Side-chain replacements in a minibinder for an HxlR-type protein

How can a small helical protein hold a surface that mixes hydrocarbon with polar and charged groups? Covering nonpolar side chains is generally favorable, but a polar group taken out of water usually needs a new partner. The helical site considered here, on an HTH hxlR-type domain-containing protein from Bacteroidota, poses this problem.

Target sequence: MEHYQKELQAIQDALHIVSGRWKMPIIALLCNGEFRYSELEKGLPKITPRMLSKELRDLEQNELVIRKVHQTLPVKVTYELADYGYTLVPLIIELTNWGLAHREKIMNEKHKTAQP

Starting minibinder, 90 residues: GLSRQMLRRGLRFLRFLDEGRDRYERALALAAAGEADEADRVHIFNYDLAMAFMRPVFRRFRRDHGLESLPTEEVARRFAAYARRVLAQQ

Predicted structure:
């Protein structure tokens, strides 16, 4: 039991940074490049502007996302993944794989129960 | 420089990218035709993320080794050789 305390704390530390419905999906979108706020909002159906703004601020504060202001006319603001943010890619892939496998398990349980 | 963990992960992603390239191209064609199934879409998703992971890895590797002018294919070969050598040095 006490052999794992550092490892359990590491799990908690990771969840503190990446928990929530939106942070990991935002990171996954930003892996595809640099985007304006409106492009991120369009790519995340059902996110509210208030929530997207909050999540982007949190990700920026944790050094996972970089907000850029381009000195063009008109001024252009974009978001991109920081190099540190890319270190989450393996976790996103495994999370997605697990989620899909879990969904398939649930779907098979329903079909099994529905067939006499 | 790049940590041993990042070298290990980079090698795994490079293998995945090499082995999955033909399937990735087929899956993209199927998606464009509206015929991609879930497995095709998942492969596209994972492949895109693997490429995204390698981008900063190669950027850092280029900088650390003076390879900024080399094409990505050559950088990948040199990264793989370097990573294998470092990881063998337990």
């Amino acid at each position: 039991m006490e052999h794992y305390q550092k490892e359990l704390q590491a799990i908690q530390d990771a969840l503190h940074i990446v928990s929530g419905r939106w942070k990991m999906p935002i990171i996954a979108l930003l892996c595809n490049g640099e985007f304006r706020y409106s492009e991120l909002e369009k790519g995340l159906p059902k996110i509210t502007p208030r929530m997207l703004s909050k999540e982007l601020r949190d990700l920026e504060q944790n050094e996972l996302v970089i907000r850029k202001v381009h000195q063009t006319l008109p001024v252009k603001v974009t978001y991109e993944l920081a190099d540190y943010g890319y270190t989450l890619v393996p976790l996103i892939i495994e999370l997605t794989n697990w989620g899909l496998a879990h969904r398939e398990k649930i779907m098979n349980e329903k079909h099994k129960t529905a067939q006499p | 420089g790049l940590s041993r963990q990042m070298l290990r992960r980079g090698l795994r992603f490079l293998r995945f990218l090499d082995e999955g390239r033909d399937r990735y191209e087929r899956a993209l064609a199927l998606a464009a035709a509206g015929e991609a199934d879930e497995a095709d879409r998942v492969h596209i998703f994972n492949y895109d993320l693997a490429m995204a992971f390698m981008r900063p890895v190669f950027r850092r590797f280029r900088r650390d080794h003076g390879l900024e002018s080399l094409p990505t294919e050559e950088v990948a070969r040199r990264f793989a050789a370097y990573a294998r050598r470092v990881l063998a040095q337990q």

All structures here are computer models, and the effects on binding are predicted from those models rather than measured. Each variant is built on, and compared with, the baseline, meaning the best design so far. Replacements are always in the binder.

1. What does reversing a charge in helix 2 with R55D do? Predicted binding is greatly reduced. In the baseline, R55 hydrogen-bonds to the backbone of target C31, whereas the variant cannot be placed reliably on the target. Aspartate is much shorter than arginine and lacks its hydrogen-bond donors, so it probably cannot supply the same bond. R55 stays.

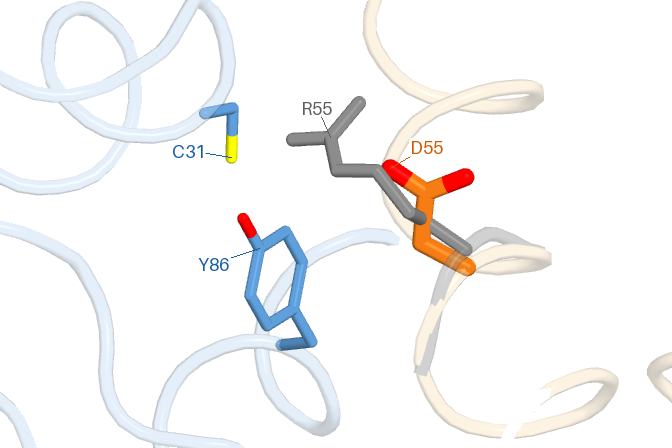
R55D is shown with target C31 and Y86, with the old side chain in gray, the new one in orange and target residues in blue. Each close-up shows one of several predicted models, with close polar atoms joined by dashes; a bond that most other predictions lack is treated as absent in the text.

2. How does the design respond to L28Q in helix 1? This replacement is predicted to be strongly deleterious. Binder L28 has no consistent contact with the target, and the variant has no dependable bound arrangement, so contacts do not explain the result. A polar glutamine may disturb packing within the binder that leucine supports. L28 is kept.

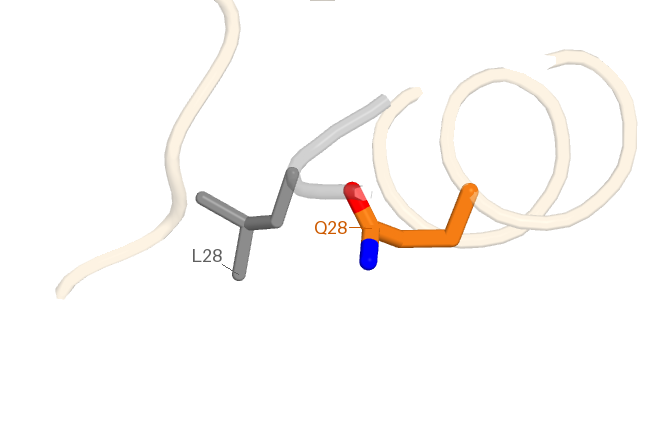
L28Q is shown with the variant laid onto the baseline's pose and no target residue near enough to draw.

3. Can histidine stand in for arginine in helix 2, as in R59H? Predicted binding is reduced. R59 forms a salt bridge with target D83, while the variant's position on the target is uncertain. Histidine is shorter and mostly uncharged at neutral pH, which likely makes it a poor partner for that carboxylate. The baseline retains R59.

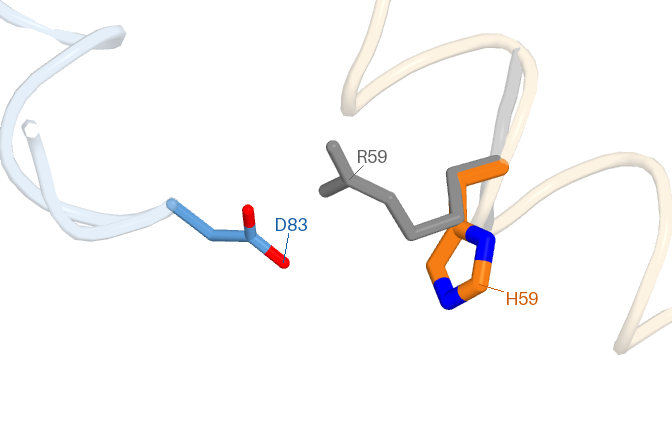
R59H is shown near target D83, with the variant superimposed on the baseline's pose.

4. What follows when F13M exchanges a ring in helix 1 for a flexible chain? The change is predicted to be neutral. F13 rests against target P90 and I93, whereas M13 only grazes I93. Elsewhere, binder E38 gains contact with target L100 and R103, and binder V42 with target T96, while binder R9 leaves target P90 and binder P56 leaves target D83. These gains and losses may roughly cancel, and F13 remains.

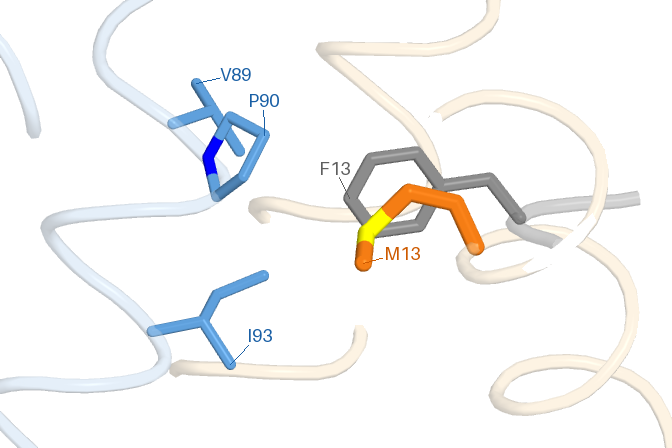
F13M is shown with target V89, P90 and I93.

5. What does the same exchange do in helix 2, as F53M? Here it is predicted to be deleterious. F53 lies against target V89 and P90, and with methionine the model settles on no trustworthy complex. A broad, rigid ring probably covers this nonpolar patch better than a narrow, mobile chain. The baseline stands.

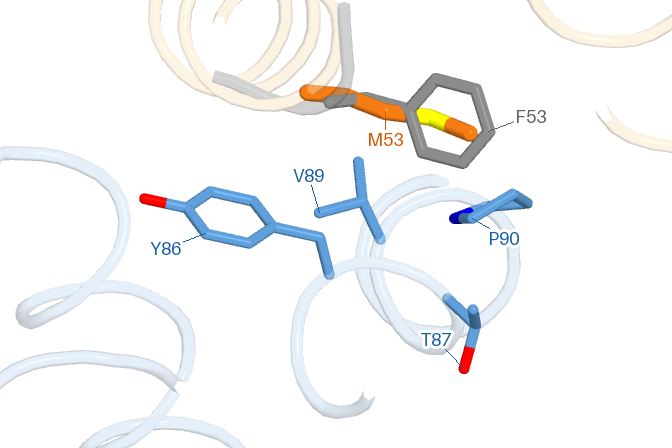
F53M is shown with target Y86, T87, V89 and P90.

6. Does it matter if N46S shortens a polar side chain in helix 2? It does, as predicted binding is reduced. N46 only brushes target I93 and N97, and the variant's binding geometry is unresolved, so the contacts offer little explanation. Serine may be too short to reach polar partners accessible to an asparagine amide. N46 is retained.

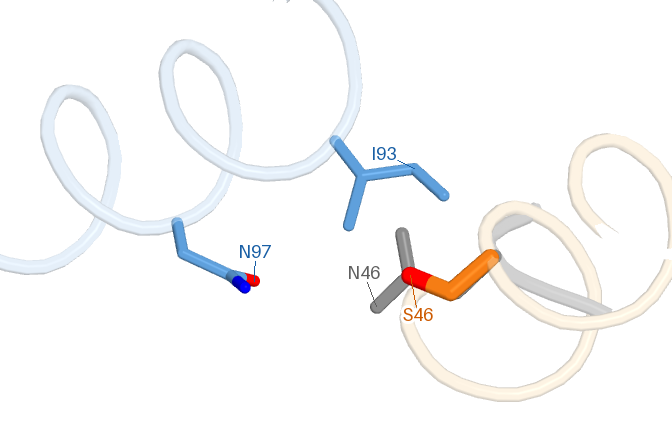
N46S is shown with target I93 and N97.

7. What happens when R9P puts proline into helix 1? Predicted binding is essentially unchanged. Proline touches target P90, as arginine does. Binder Q5, F13 and E38 gain contacts with target T87, V89 and L100, respectively, while binder A52 loses target Y86 and binder P56 loses target D83. Proline often disrupts helices, but no net cost appears here, suggesting that this position does not depend on arginine's length or charge. The replacement is not adopted.

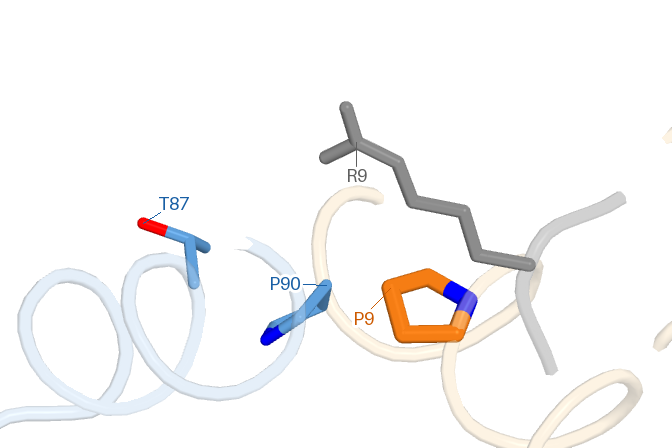
R9P is shown with target T87 and P90.

8. How do the paired helix 2 replacements F53Y+P56M fare? Predicted binding is greatly improved. Y53 keeps phenylalanine's contacts with target V89 and P90 and adds Y86, while M56 lies against target D83 and Y86, as proline does in the baseline. Binder N46 gains a hydrogen bond to target N97, binder F13 reaches target V89, and binder E38 meets target L100, although binder A52 loses target Y86. Tyrosine may extend the aromatic packing, and methionine may allow a more regular helix by restoring the backbone NH that proline lacks. Because the replacements arrive together, neither can be given the credit alone. Both enter the new baseline.

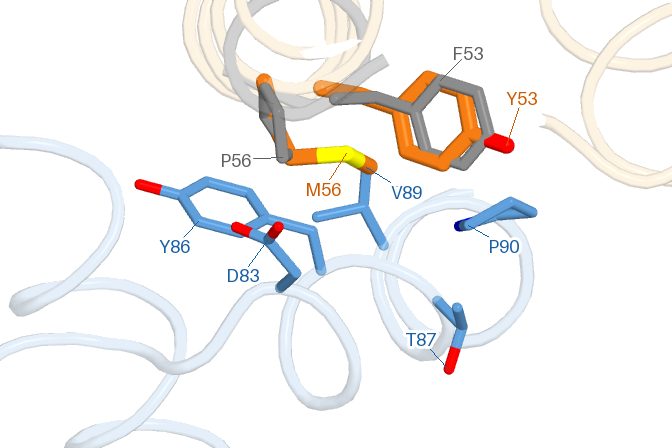
F53Y+P56M is shown with target D83, Y86, T87, V89 and P90.

9. What is the effect of E38Y, which trades an acid for an aromatic ring in helix 2? It is predicted to be beneficial. E38 contacts target L100 and R103 and forms a salt bridge with the latter. Y38 gives up the bridge but stays against both residues. Binder A39 also gains contact with target L100, and binder N46 adds a hydrogen bond to target T96. A ring can cover leucine and lie alongside arginine, which plausibly outweighs a charge pair that must compete with water. Y38 is carried forward.

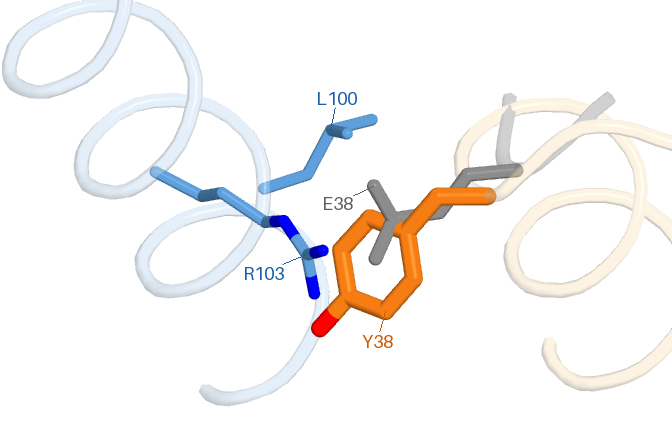
E38Y is shown with target L100 and R103.

10. How does L49R, a new charge in the middle of helix 2, affect the design? Predicted binding is reduced. L49 nestles against target A28, C31, I92 and I93. R49 loses I92 but keeps the others, and it hydrogen-bonds to target N32 and the backbone of target A28. The new bonds probably fail to repay the cost of drawing a charged group out of water into a largely nonpolar patch. L49 stays.

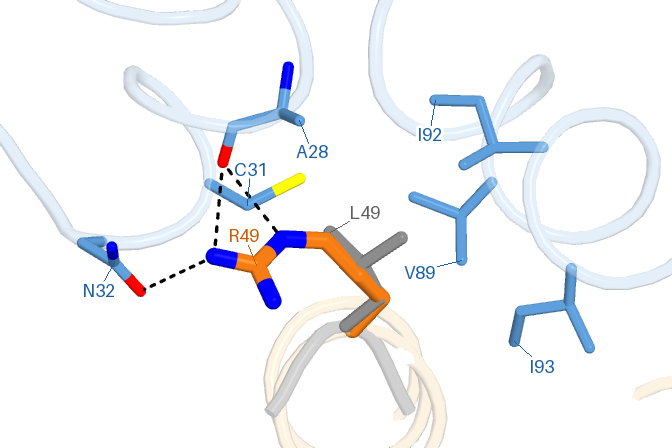
L49R is shown with target A28, C31, N32, V89, I92 and I93.

11. What comes of enlarging a helix 2 side chain with A52Y? The replacement is predicted to be strongly deleterious. A52 touches target C31, and Y52 keeps that contact while adding packing and a hydrogen bond with target N32. These contacts alone do not account for the loss. One possibility is that the helix sits so close to the target here that a large ring strains the surrounding fit. The baseline keeps A52.

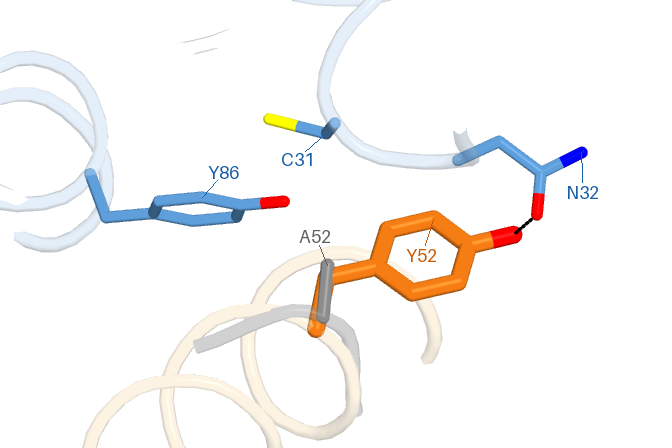
A52Y is shown with target C31, N32 and Y86.

12. Does A39R, near the beginning of helix 2, make a difference? Predicted binding stays about the same. Both side chains contact target L100, and arginine adds a salt bridge with target E104. That attraction may be offset by the cost of partly dehydrating the charges and restraining a long side chain. A39 remains.

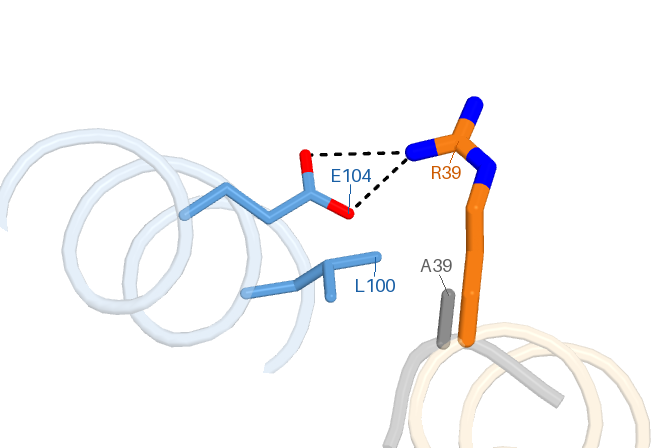
A39R is shown with target L100 and E104.

13. What results from R9D, a charge reversal in helix 1? Predicted binding is improved. D9 sits against target P90 just as R9 does, and a salt bridge appears between binder R12 and target E94. Aspartate lies about one helical turn from R12 and may help orient it. Since proline also removes the positive charge but is neutral in an earlier baseline, the gain may depend on adding the acid. D9 joins the baseline.

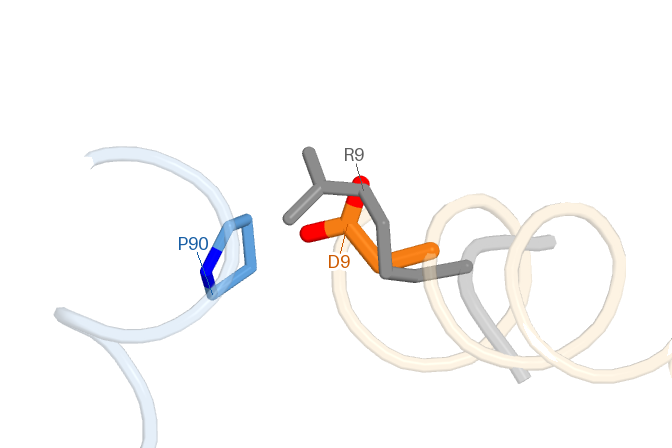
R9D is shown with target P90.

14. How is A50W received in helix 2? It is predicted to be deleterious. A50 makes only glancing contact with target V89 and I93, whereas W50 rests against I93. The fuller contact does not explain the decline, but the bulky indole may crowd neighboring side chains at the interface or within the binder. A50 is kept.

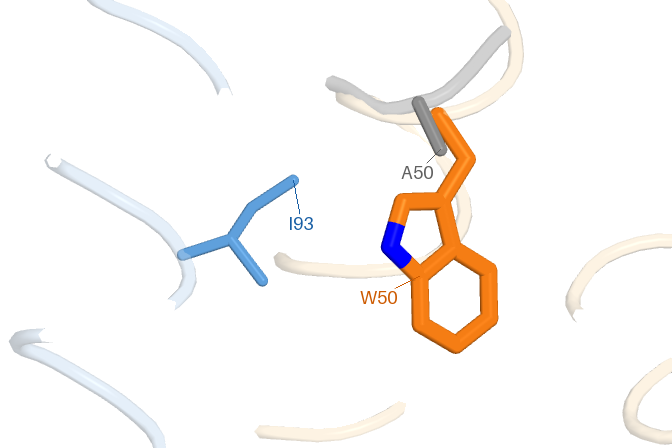
A50W is shown with target I93.

15. What about A50I at the same position? This replacement is predicted to be neutral. I50 also makes fuller contact with target I93 than alanine does, but binder F13 loses target V89 and I93, and binder A39 loses target L100. Taken with the tryptophan variant, this suggests limited room, in which a medium side chain merely trades some contacts for others. The baseline still carries A50.

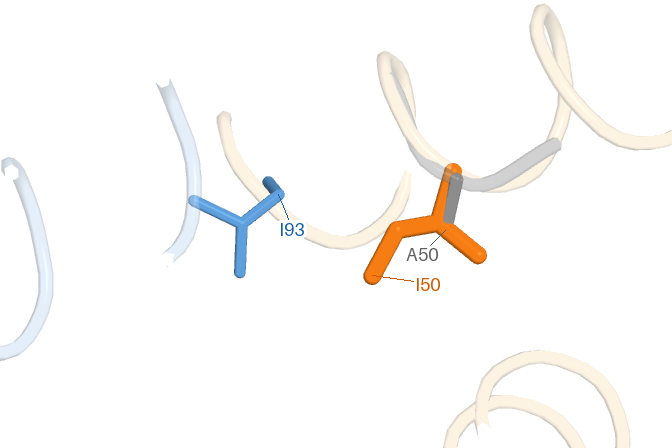
A50I is shown with target I93.

16. Can a short, branched side chain serve in helix 2, as in M56V? Predicted binding is reduced. M56 spans target D83 and Y86, while V56 reaches only Y86. Shorter reach may contribute, although earlier variants lose the contact between binder P56 and target D83 at no net cost. Valine is also less suited to a helix than methionine, so backbone preference may matter too. M56 stays.

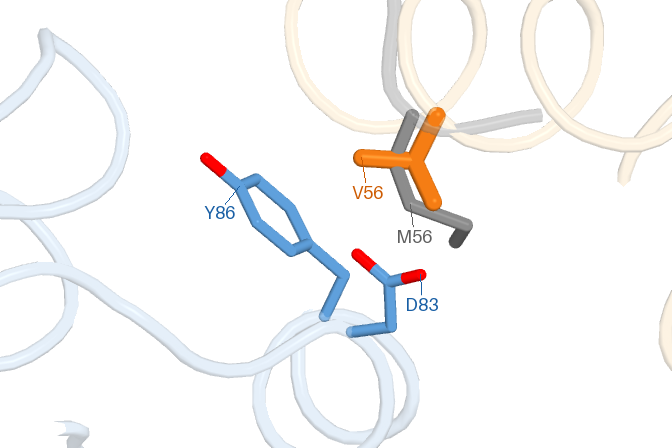
M56V is shown with target D83 and Y86.

17. What does R60K, an exchange of basic residues in helix 2, do? Predicted binding is effectively unchanged. R60 lies against target D83, and K60 forms a salt bridge with it. Both keep a positive charge near an acid already paired with binder R59, which may be why the difference counts for little. R60 is retained.

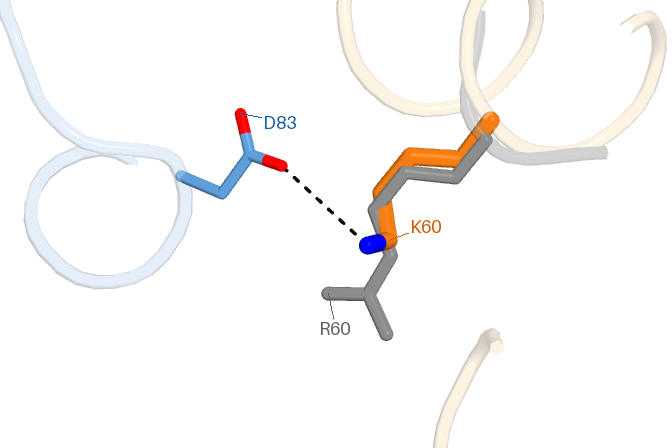
R60K is shown with target D83.

The best design in the series is variant 13, which carries R9D+E38Y+F53Y+P56M. Its predicted binding is greatly improved over the start, and its interface is modelled with confidence.

Final sequence: GLSRQMLRDGLRFLRFLDEGRDRYERALALAAAGEADYADRVHIFNYDLAMAYMRMVFRRFRRDHGLESLPTEEVARRFAAYARRVLAQQ

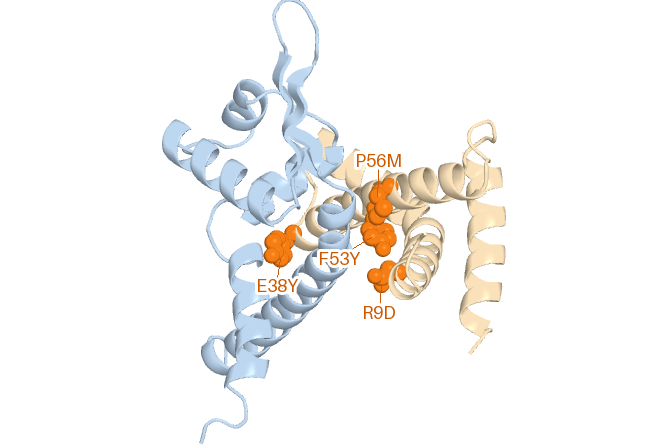
The whole final complex is shown with the target in pale blue, the binder in pale orange and the side chains that differ from the start as orange spheres.

The predictions favor a binder that lays a largely nonpolar face of helix 2 across the target. Binder F45, which is not varied here, covers target A28, I92 and T96, and binder L49 covers target A28, C31, I92 and I93. An aromatic ring at binder position 53 suits target V89 and P90, with Y53 and the long, unbranched M56 favored as a pair around target Y86. Binder Y38 suits target L100 and R103. From helix 1, F13 adds nonpolar contact, though methionine is tolerated there.

Around this packing, the favored polar side chains are those that can reach a matching partner: binder R55 to the backbone of target C31, binder R59 to target D83, and binder N46 to target T96 and N97. Aspartate is preferred at binder position 9, where it accompanies a bridge from binder R12 to target E94.

Within the binder, the predictions argue against arginine at 49, large rings at 50 and 52, methionine at 53, valine at 56, glutamine in place of L28, and the shorter side chains tried at 46, 55 and 59. An added hydrogen bond or salt bridge does not by itself ensure better predicted binding, so they favor preserving the close nonpolar fit first and arranging polar partners around it.